# Designing a nanobody against a bacterial 3-keto-disaccharide hydrolase domain

A histidine, one of an adjacent pair in a loop, marks this site on a bacterial 3-keto-disaccharide hydrolase domain-containing protein. The binder is a 120-residue nanobody. All structures and outcomes here come from a computer model's assessment of the interface, and none is measured.

Target: MNNHLKRRHFLRGAGALIALPALAVSSPLSAEEPAFESELFEAGTLVYSDDFDGELNRERWGTKGTEVEDGQLVVSQQFKNAEEAMEKLNRDHHLGLEPVTHLNKIPERFVCHLRYQFKKPGLTPGRPSFQIGHHMISLGIAAEGGHRVRLPNGTIFIEEDSAMALNEWIDLIIEYKKGTLVISVNGDSATYEDEGVTIINEKDQHGPRFTFKGGEGCRILFDSVRLWDCTE

Starting nanobody: QVQLVESGGGLVQPGGSLRLSCAASGFTLSDYIMSWVRQAPGEGFEWVSSISWFGDTDDGDSAKGRFTTSRDDAKNTLYLQMSNLQPEDTGVYYCATTVYIDGRMRFNSWGQGTQVTVSS

This is the structural model for those sequences.
């Protein structure tokens, strides 16, 4: 055996080797694509994914009091105090004194993964809460921990033992289709089946979106967001 | 026991202002969508405005530009600040818990109402 046979075998075998590695990398499975996991749906299409490592997606997020810092979306009040708010807005000083943002363009049927934290200095009346749809579904957080789900038909579910809490990172999963809501908090889930589970309101001028709101002096932090469209 | 008690009504001249209050007891206002609803003499009920769990408002045509709904969660009290009042605003003003059924507003628990009279 001479080095010509070894080199020709290696080069022709390397030719097949070269072609195979390139083709294997073209798979739709990327190391960065999050796995789809759902209690409600067998499949979903990832339509938004953000770790907040770059510029903020302004089509997805509101612009007031929002910035990206150290791989997190930080939501703060727009103005430092009532005097500044009155000066800038020339109206009711309550506007811009609470952190508020929206996650726009949520699908009719979805799974959303959030890793977020509501940071609150002390025990103020403002609670981390969010709203799905205009005046439709509300998730409220109790100061002592646990959460409430409020439906537009007046039904209220109370989850006193959930891990939903202030000043802690929460892995929140929301799954929605008309009539069914799943809320998972740090891996523990509850399913809400009720006719009042809807995000459609005839008065809505923006289309379905999440609204996150805190009290004066608070911050809302997001470490990651994943949104799947589960409409077939 | 659930109660809603409106107050702050009275007689005012055209162009005047009033602030109505609705004190709630037996439940937490911020757990419900709340509305102001009015009834003019000899008329049906007219929705004036609503406030969400978040404090976001929806205003009826009669309220836009003139009335402001707000809530003080610490006092469990709903407010309606009315300005530039006209004789057409005369009526009994109620606060009510509000739900949406089939995408339409319905009013569940009501207060006793407070009289607003706008007259020269």
């Amino acid at each position: 055996m001479n080095n010509h046979l070894k080199r020709r075998h290696f080069l022709r075998g390397a030719g097949a080797l070269i072609a195979l590695p390139a083709l294997a990398v073209s798979s739709p499975l990327s190391a960065e694509e999050p796995a789809f996991e759902s209690e409600l749906f067998e499949a979903g299409t990832l339509v938004y994914s953000d770790d907040f490592d770059g510029e903020l997606n302004r089509e997805r997020w509101g612009t007031k009091g929002t910035e990206v810092e150290d791989g997190q979306l930080v939501v703060s009040q727009q103005f430092k105090n009532a005097e500044e708010a009155m000066e800038k807005l020339n109206r009711d000083h309550h506007l811009g004194l609470e952190p508020v943002t929206h996650l726009n363009k949520i699908p009719e049927r979805f799974v959303c993964h959030l890793r977020y934290q509501f940071k609150k200095p002390g025990l103020t009346p403002g609670r981390p809460s969010f709203q799905i749809g205009h005046h439709m579904i509300s998730l409220g957080i109790a100061a002592e921990g646990g959460h409430r789900v409020r439906l537009p038909n007046g039904t209220i579910f109370i989850e006193e033992d959930s891990a939903m809490a202030l000043n802690e990172w929460i892995d929140l999963i929301i799954e929605y289709k008309k009539g069914t809501l799943v809320i998972s908090v740090n891996g523990d889930s509850a399913t809400y089946e009720d006719e009042g589970v809807t995000i459609i309101n005839e008065k809505d001028q923006h289309g379905p979106r999440f609204t996150f709101k805190g009290g004066e002096g608070c911050r809302i932090l997001f470490d990651s967001v994943r949104l799947w469209d589960c409409t077939e | 026991q659930v109660q809603l008690v409106e107050s702050g009504g009275g007689l005012v001249q055209p162009g005047g202002s009033l602030r109505l209050s609705c004190a709630a007891s037996g439940f937490t206002l911020s757990d419900y969508i709340m509305s102001w609803v009015r009834q003019a003499p000899g008329e049906g009920f007219e929705w004036v405005s609503s406030i969400s769990w978040f404090g976001d408002t929806d205003d009826g045509d009669s309220a836009k530009g003139r009335f402001t709904t707000s809530r003080d969660d610490a006092k469990n009290t709903l407010y309606l600040q009315m300005s530039n009042l006209q004789p057409e605003d005369t009526g009994v003003y109620y606060c009510a818990t509000t739900v949406y059924i089939d995408g339409r507003m319905r009013f569940n628990s009501w207060g006793q109402g407070t009289q607003v009279t706008v007259s020269s």

Residues are numbered sequentially along each chain, not by an antibody scheme. Mutations are always in the binder, and each design is compared with the template, the best design up to that point.

## Design 1

What does D31P/D56S/T57V do to the starting nanobody?

Prediction: The modelled interface deteriorates sharply, and no reliable binding arrangement emerges. In the template, D31 of CDR1 forms a salt bridge with target R150 and rests against target I156. In CDR2, D56 only grazes the target and T57 has no steady contact. Proline removes the charge and constrains the backbone, making D31P a plausible cause, though it is not tested alone.

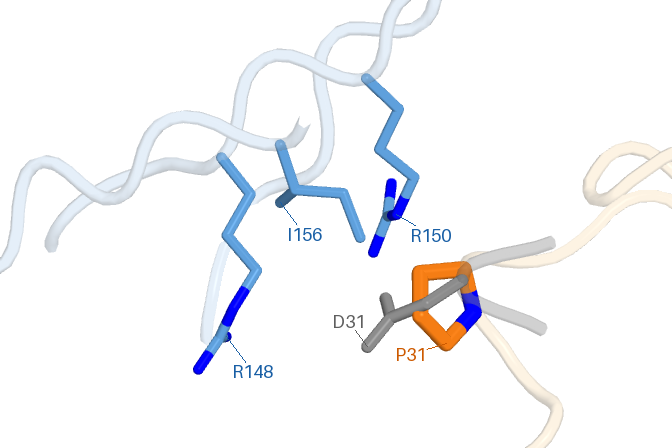
D31P near target R148, R150 and I156, laid onto the template's pose, with the old side chain gray, the new one orange and target residues blue. Only one of the repeated predictions is pictured each time, with dashes for its possible hydrogen bonds; the discussion ignores those that don't recur across predictions.

## Design 2

How does W53I fare in CDR2?

Prediction: It is a far poorer predicted binder, with no dependable placement on the target. The binder's W53 lies against target H135, M136, S138 and R150. A short, branched isoleucine probably cannot stand in for a flat aromatic ring on this surface.

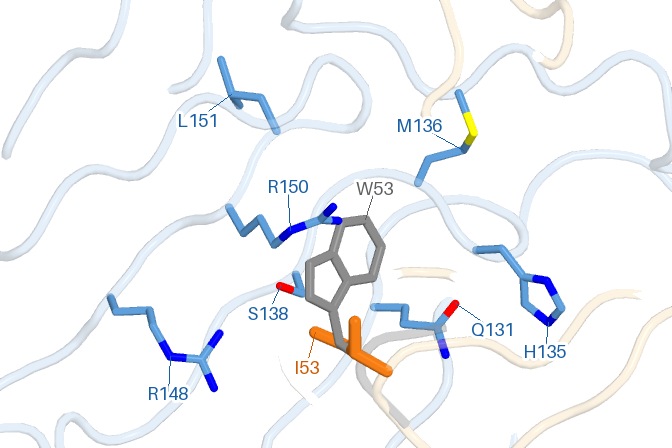
W53I beside target H135, M136, S138 and R150.

## Design 3

What follows from D58E/R104L?

Prediction: The calculation strongly disfavors the pair and cannot settle on a complex. The binder's D58, in CDR2, hydrogen-bonds to target H134, while R104, in CDR3, forms a salt bridge with target E202. Glutamate keeps the charge but may overshoot the histidine, and leucine cannot form a salt bridge. Either could be responsible.

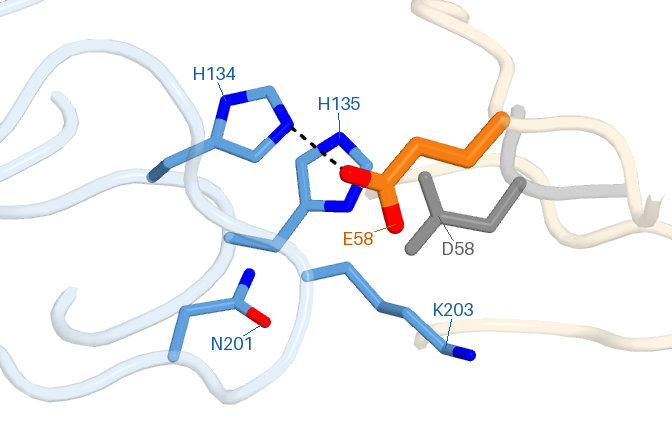
D58E near target H134 and H135.

## Design 4

What is the effect of W53F/D58E/R104G?

Prediction: This design comes out far behind, again without a trustworthy pose. It shrinks the ring facing target R150, lengthens the acid at target H134 and removes the partner of target E202. D58E is shared with design 3, which makes it a suspect, but both designs also lose R104.

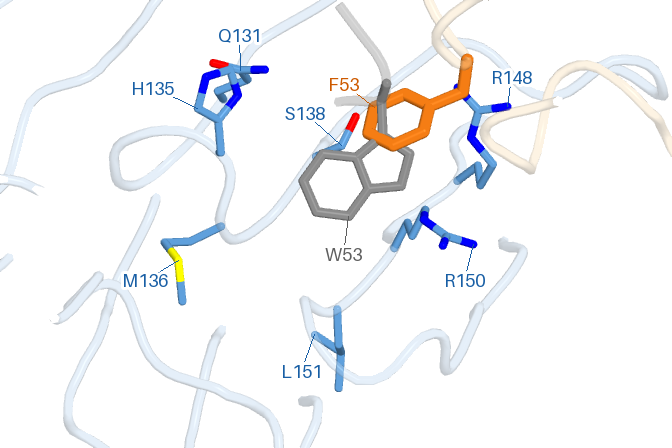
W53F among target H135, M136, S138 and R150.

## Design 5

Does Y32F in CDR1 change anything?

Prediction: Predicted binding stays about level, so the template is kept. The binder's Y32 touches target I156, whereas F32 has no steady partner. Elsewhere, binder D58 gains contact with target H135, and R104 loses its salt bridge to target E202. Neither that bridge nor the tyrosine's contact appears essential.

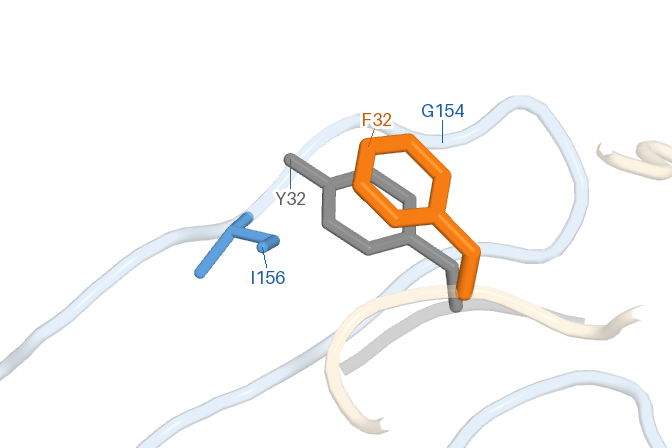
Y32F next to target G154 and I156.

## Design 6

How does S30I/F54L/I101T compare with the template?

Prediction: The modelled interface improves, and this becomes the template. In CDR1, S30 only brushes target R150, while the larger I30 reaches target G126 and R127. In CDR2, L54 gives up phenylalanine's contact with target S129 but still lies against F130, Q131, T211 and K213, keeping the backbone hydrogen bond to K213. In CDR3, T101 loses isoleucine's contact with target N153.

As in design 5, binder D58 gains target H135 and the R104 salt bridge disappears. The added nonpolar contact at position 30 may help, but no mutation can be credited individually.

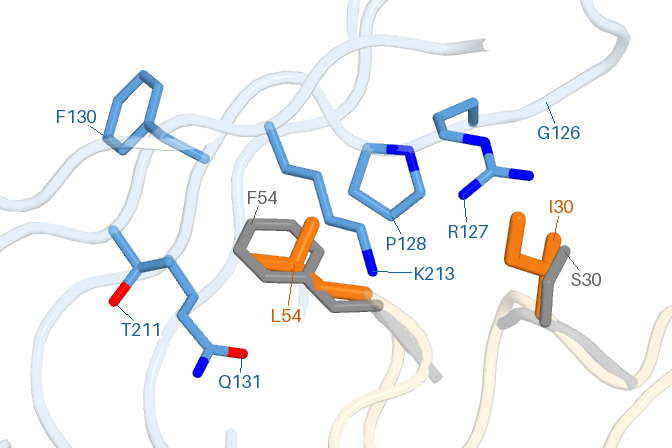
F54L and S30I with target G126, R127, F130, Q131, T211 and K213.

## Design 7

What happens with L54F/R104K?

Prediction: The pair is predicted to destabilize the complex. The binder's F54 regains target S129, while K104 loses arginine's faint contact with target E202. Framework R71 also comes close to target R127, a like charge. That repulsion may contribute, and leucine may fit position 54 better, but the effects are not separated.

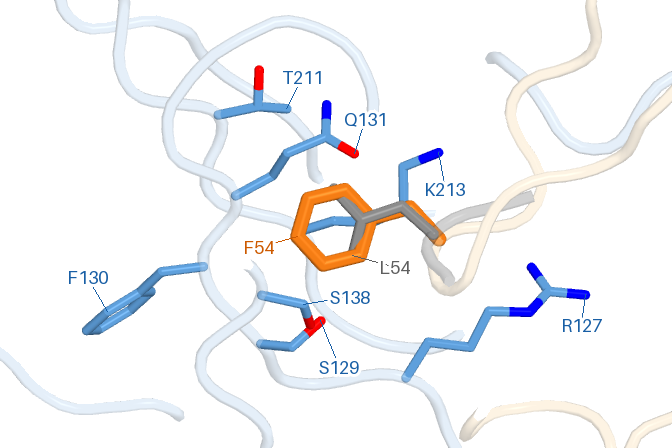
L54F against target S129, F130, Q131, T211 and K213.

## Design 8

Where does W53F/T101I stand?

Prediction: It comes out ahead and is carried forward as the template. The binder's F53 keeps target S138 and R150 but lets go of H135, M136 and L151, and binder I33 also leaves H135. The restored I101 touches target N153 again, and binder G103 gains a backbone-to-backbone hydrogen bond with target E202.

The gain may come from this closer CDR3 fit. Phenylalanine is at least tolerated at position 53, which suggests that W53F alone does not explain design 4.

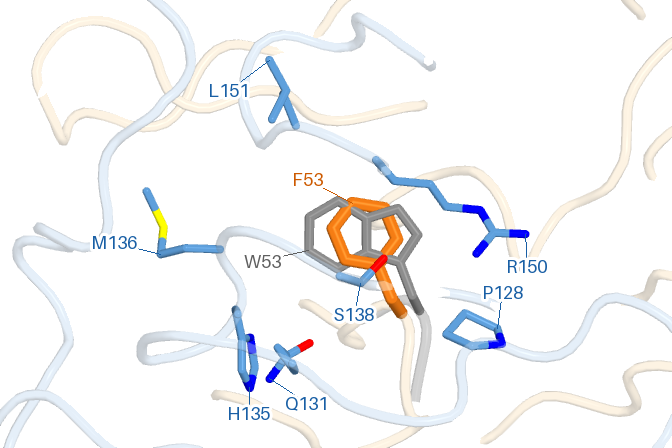
W53F with target H135, M136, S138, R150 and L151.

## Design 9

What does D58Y/Y100N bring?

Prediction: Predicted binding falls steeply, leaving no well-defined complex. The binder's D58 hydrogen-bonds to target H134 and touches H135. Y100, in CDR3, rests on target M136, P152 and N201, with a backbone-to-backbone hydrogen bond to P152. Tyrosine may crowd the histidines, while asparagine offers much less packing surface than the ring it replaces.

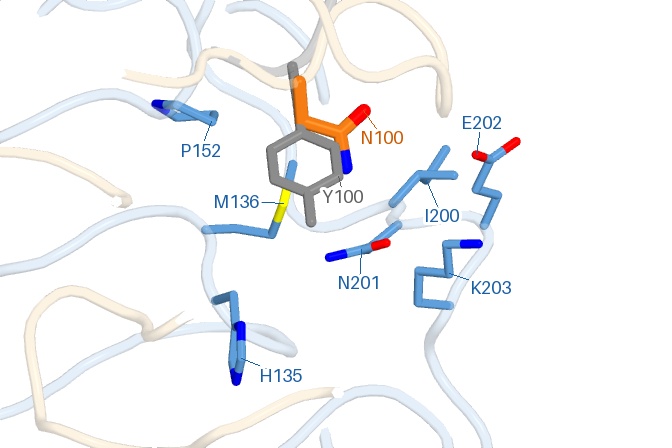
Y100N, laid onto the template's pose, near target M136, P152 and N201.

## Design 10

How does the model respond to F53V/G103F?

Prediction: The design is heavily disfavored, and its position on the target is uncertain. Valine removes the ring lying on target S138 and R150, echoing W53I. The binder's G103 bonds through its backbone to target E202, and a bulky side chain could disturb that approach. Their separate costs are unknown.

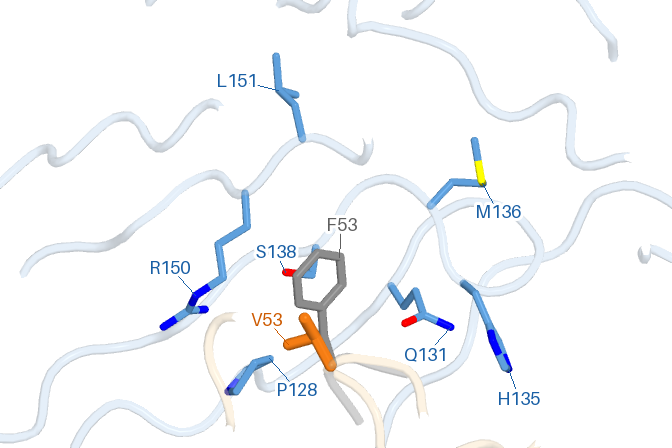
F53V, laid onto the template's pose, near target S138 and R150.

## Design 11

What comes of I30M/D31Q/Y100I?

Prediction: The modelled interface deteriorates severely, with no credible docking. The binder's I30 only skims target R127 and R150 in this template, but D31 forms salt bridges with target R148 and R150, which neutral glutamine cannot do. Y100I removes the ring from target M136, P152 and N201. The lost charge and the lost ring are both reasonable explanations.

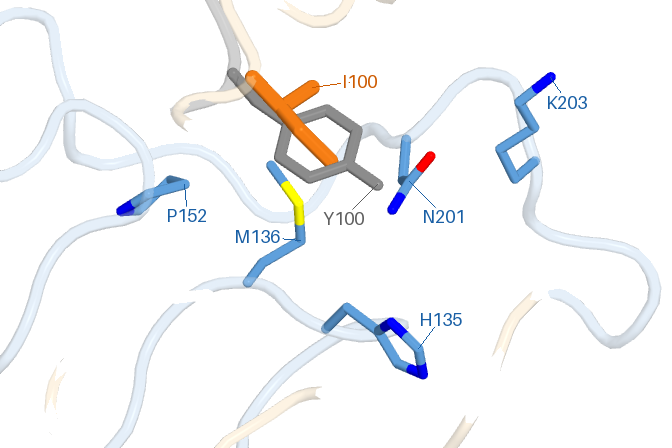
Y100I, laid onto the template's pose, beside target M136, P152 and N201.

## Design 12

What does D58M do on its own?

Prediction: It is a much poorer predicted binder and has no reliable pose. Methionine is longer and nonpolar, a poor replacement for aspartate's hydrogen bond to target H134. With the glutamate and tyrosine variants, this suggests that both short reach and polarity matter beside the histidines.

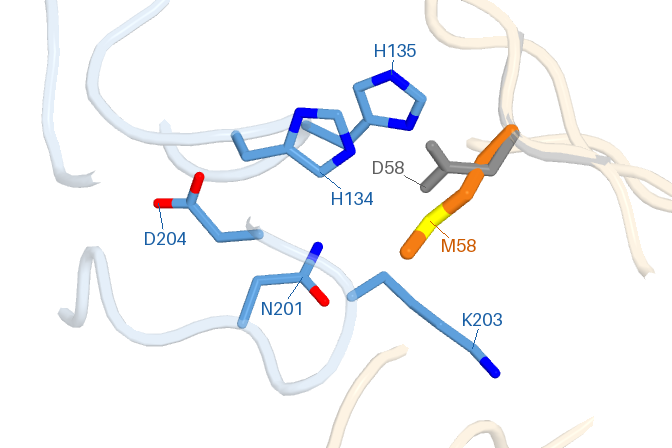
D58M, laid onto the template's pose, near target H134 and H135.

## Design 13

What is the result of Y32T?

Prediction: The calculation favors it, making it the new template. The binder's T32 gives up tyrosine's contact with target I156 and forms no steady one of its own, while binder F53 gains target L151. Since Y32F also loses I156 but brings no benefit, the smaller side chain may be what lets neighboring residues settle. The contacts alone do not establish this.

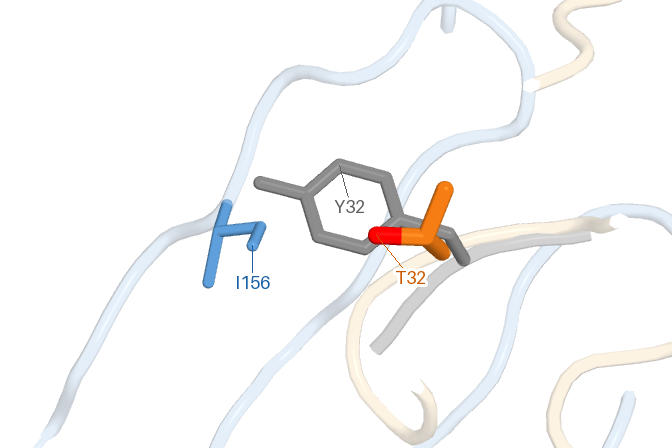
Y32T beside target I156.

## Design 14

How does D58M behave in the template carrying T32?

Prediction: It again lands far behind, without a settled binding mode. Here the binder's D58 hydrogen-bonds to both target H134 and H135. The repeated result supports a need for a polar partner at this loop.

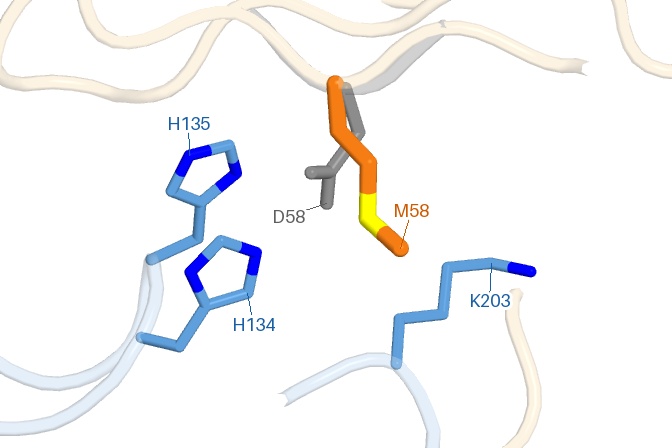
D58M, laid onto the template's pose, near target H134, H135 and K203.

## Design 15

What does L54N/V99Y/M105D do?

Prediction: It is predicted to destabilize the complex greatly, and no convincing pose remains. The binder's L54 covers target S129, F130, Q131, T211 and K213. In CDR3, V99 touches target N153 and M105 lies against target K203. Two nonpolar side chains become polar and a small one becomes bulky, so blame cannot be assigned. Any attraction between D105 and the lysine is evidently not enough.

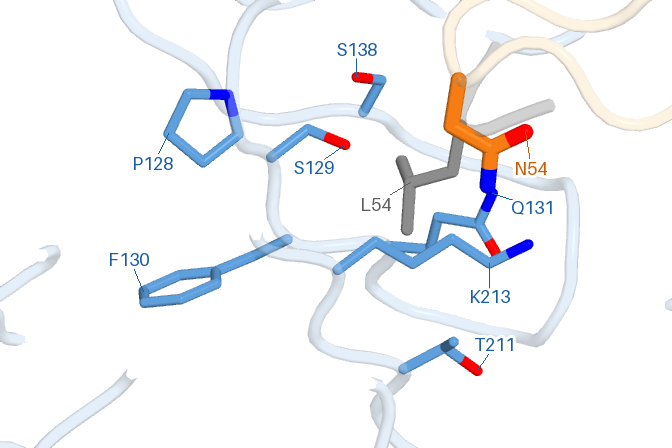
L54N among target S129, F130, Q131, T211 and K213.

## Design 16

How does L54Q fare alone?

Prediction: The calculation strongly disfavors it, although the binder still docks. Q54 hydrogen-bonds to target S129 and its backbone, touches F130, Q131 and K213, and makes a backbone hydrogen bond to K213, but loses T211. Binder R104 also regains its salt bridge with target E202. Burying a polar amide where leucine or phenylalanine fits probably costs more than the new bonds repay.

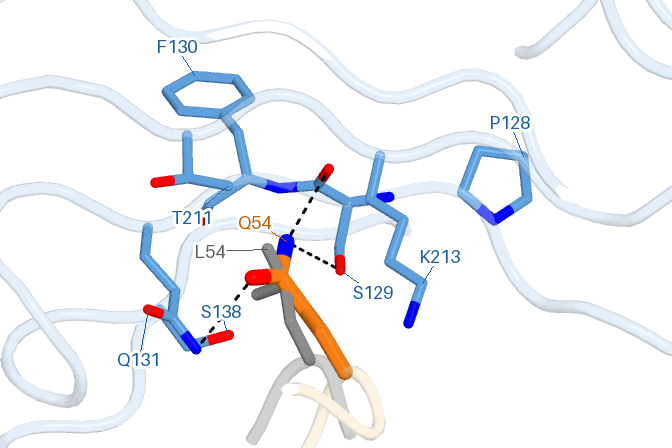
L54Q with target S129, F130, Q131, T211 and K213.

## The resulting nanobody

Design 13 is the best overall, carrying S30I/Y32T/W53F/F54L. It is a far better predicted binder than the start, and its interface is modelled with confidence.

Final sequence: QVQLVESGGGLVQPGGSLRLSCAASGFTLIDTIMSWVRQAPGEGFEWVSSISFLGDTDDGDSAKGRFTTSRDDAKNTLYLQMSNLQPEDTGVYYCATTVYIDGRMRFNSWGQGTQVTVSS

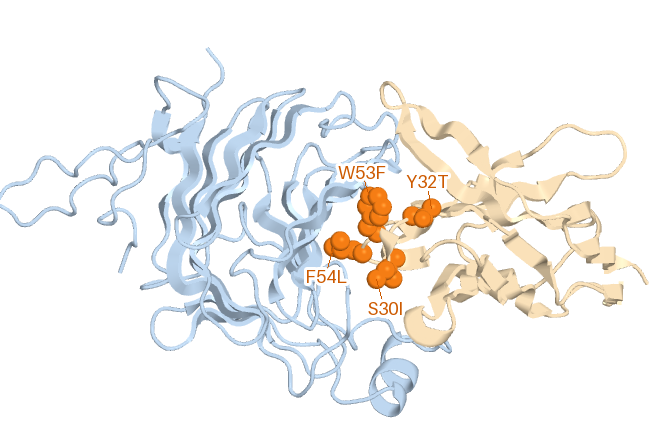
The final complex, with the target pale blue, the binder pale orange and side chains that differ from the start as orange spheres.

## What this target wants

The predictions favor a CDR2 with an aromatic ring at 53 against target S138, R150 and L151, a nonpolar residue at 54 against S129, F130, Q131, T211 and K213, and aspartate at 58 for H134 and H135. Single mutations support each of these. In CDR1 they favor threonine over a ring at 32.

Other preferences rest on combined mutations and are less certain: binder I30 beside target R127, D31 for R148 and R150, and Y100 on M136, P152 and N201. The best design also keeps binder V99 and I101 on target N153, G103 at the E202 backbone, and M105 and framework W47 on K203.

The calculations argue against branched aliphatic residues at 53, polar amides at 54, longer side chains at 58 and, more tentatively, losing the charge at 31 or the ring at 100. An extra hydrogen bond or salt bridge does not by itself make a better predicted binder.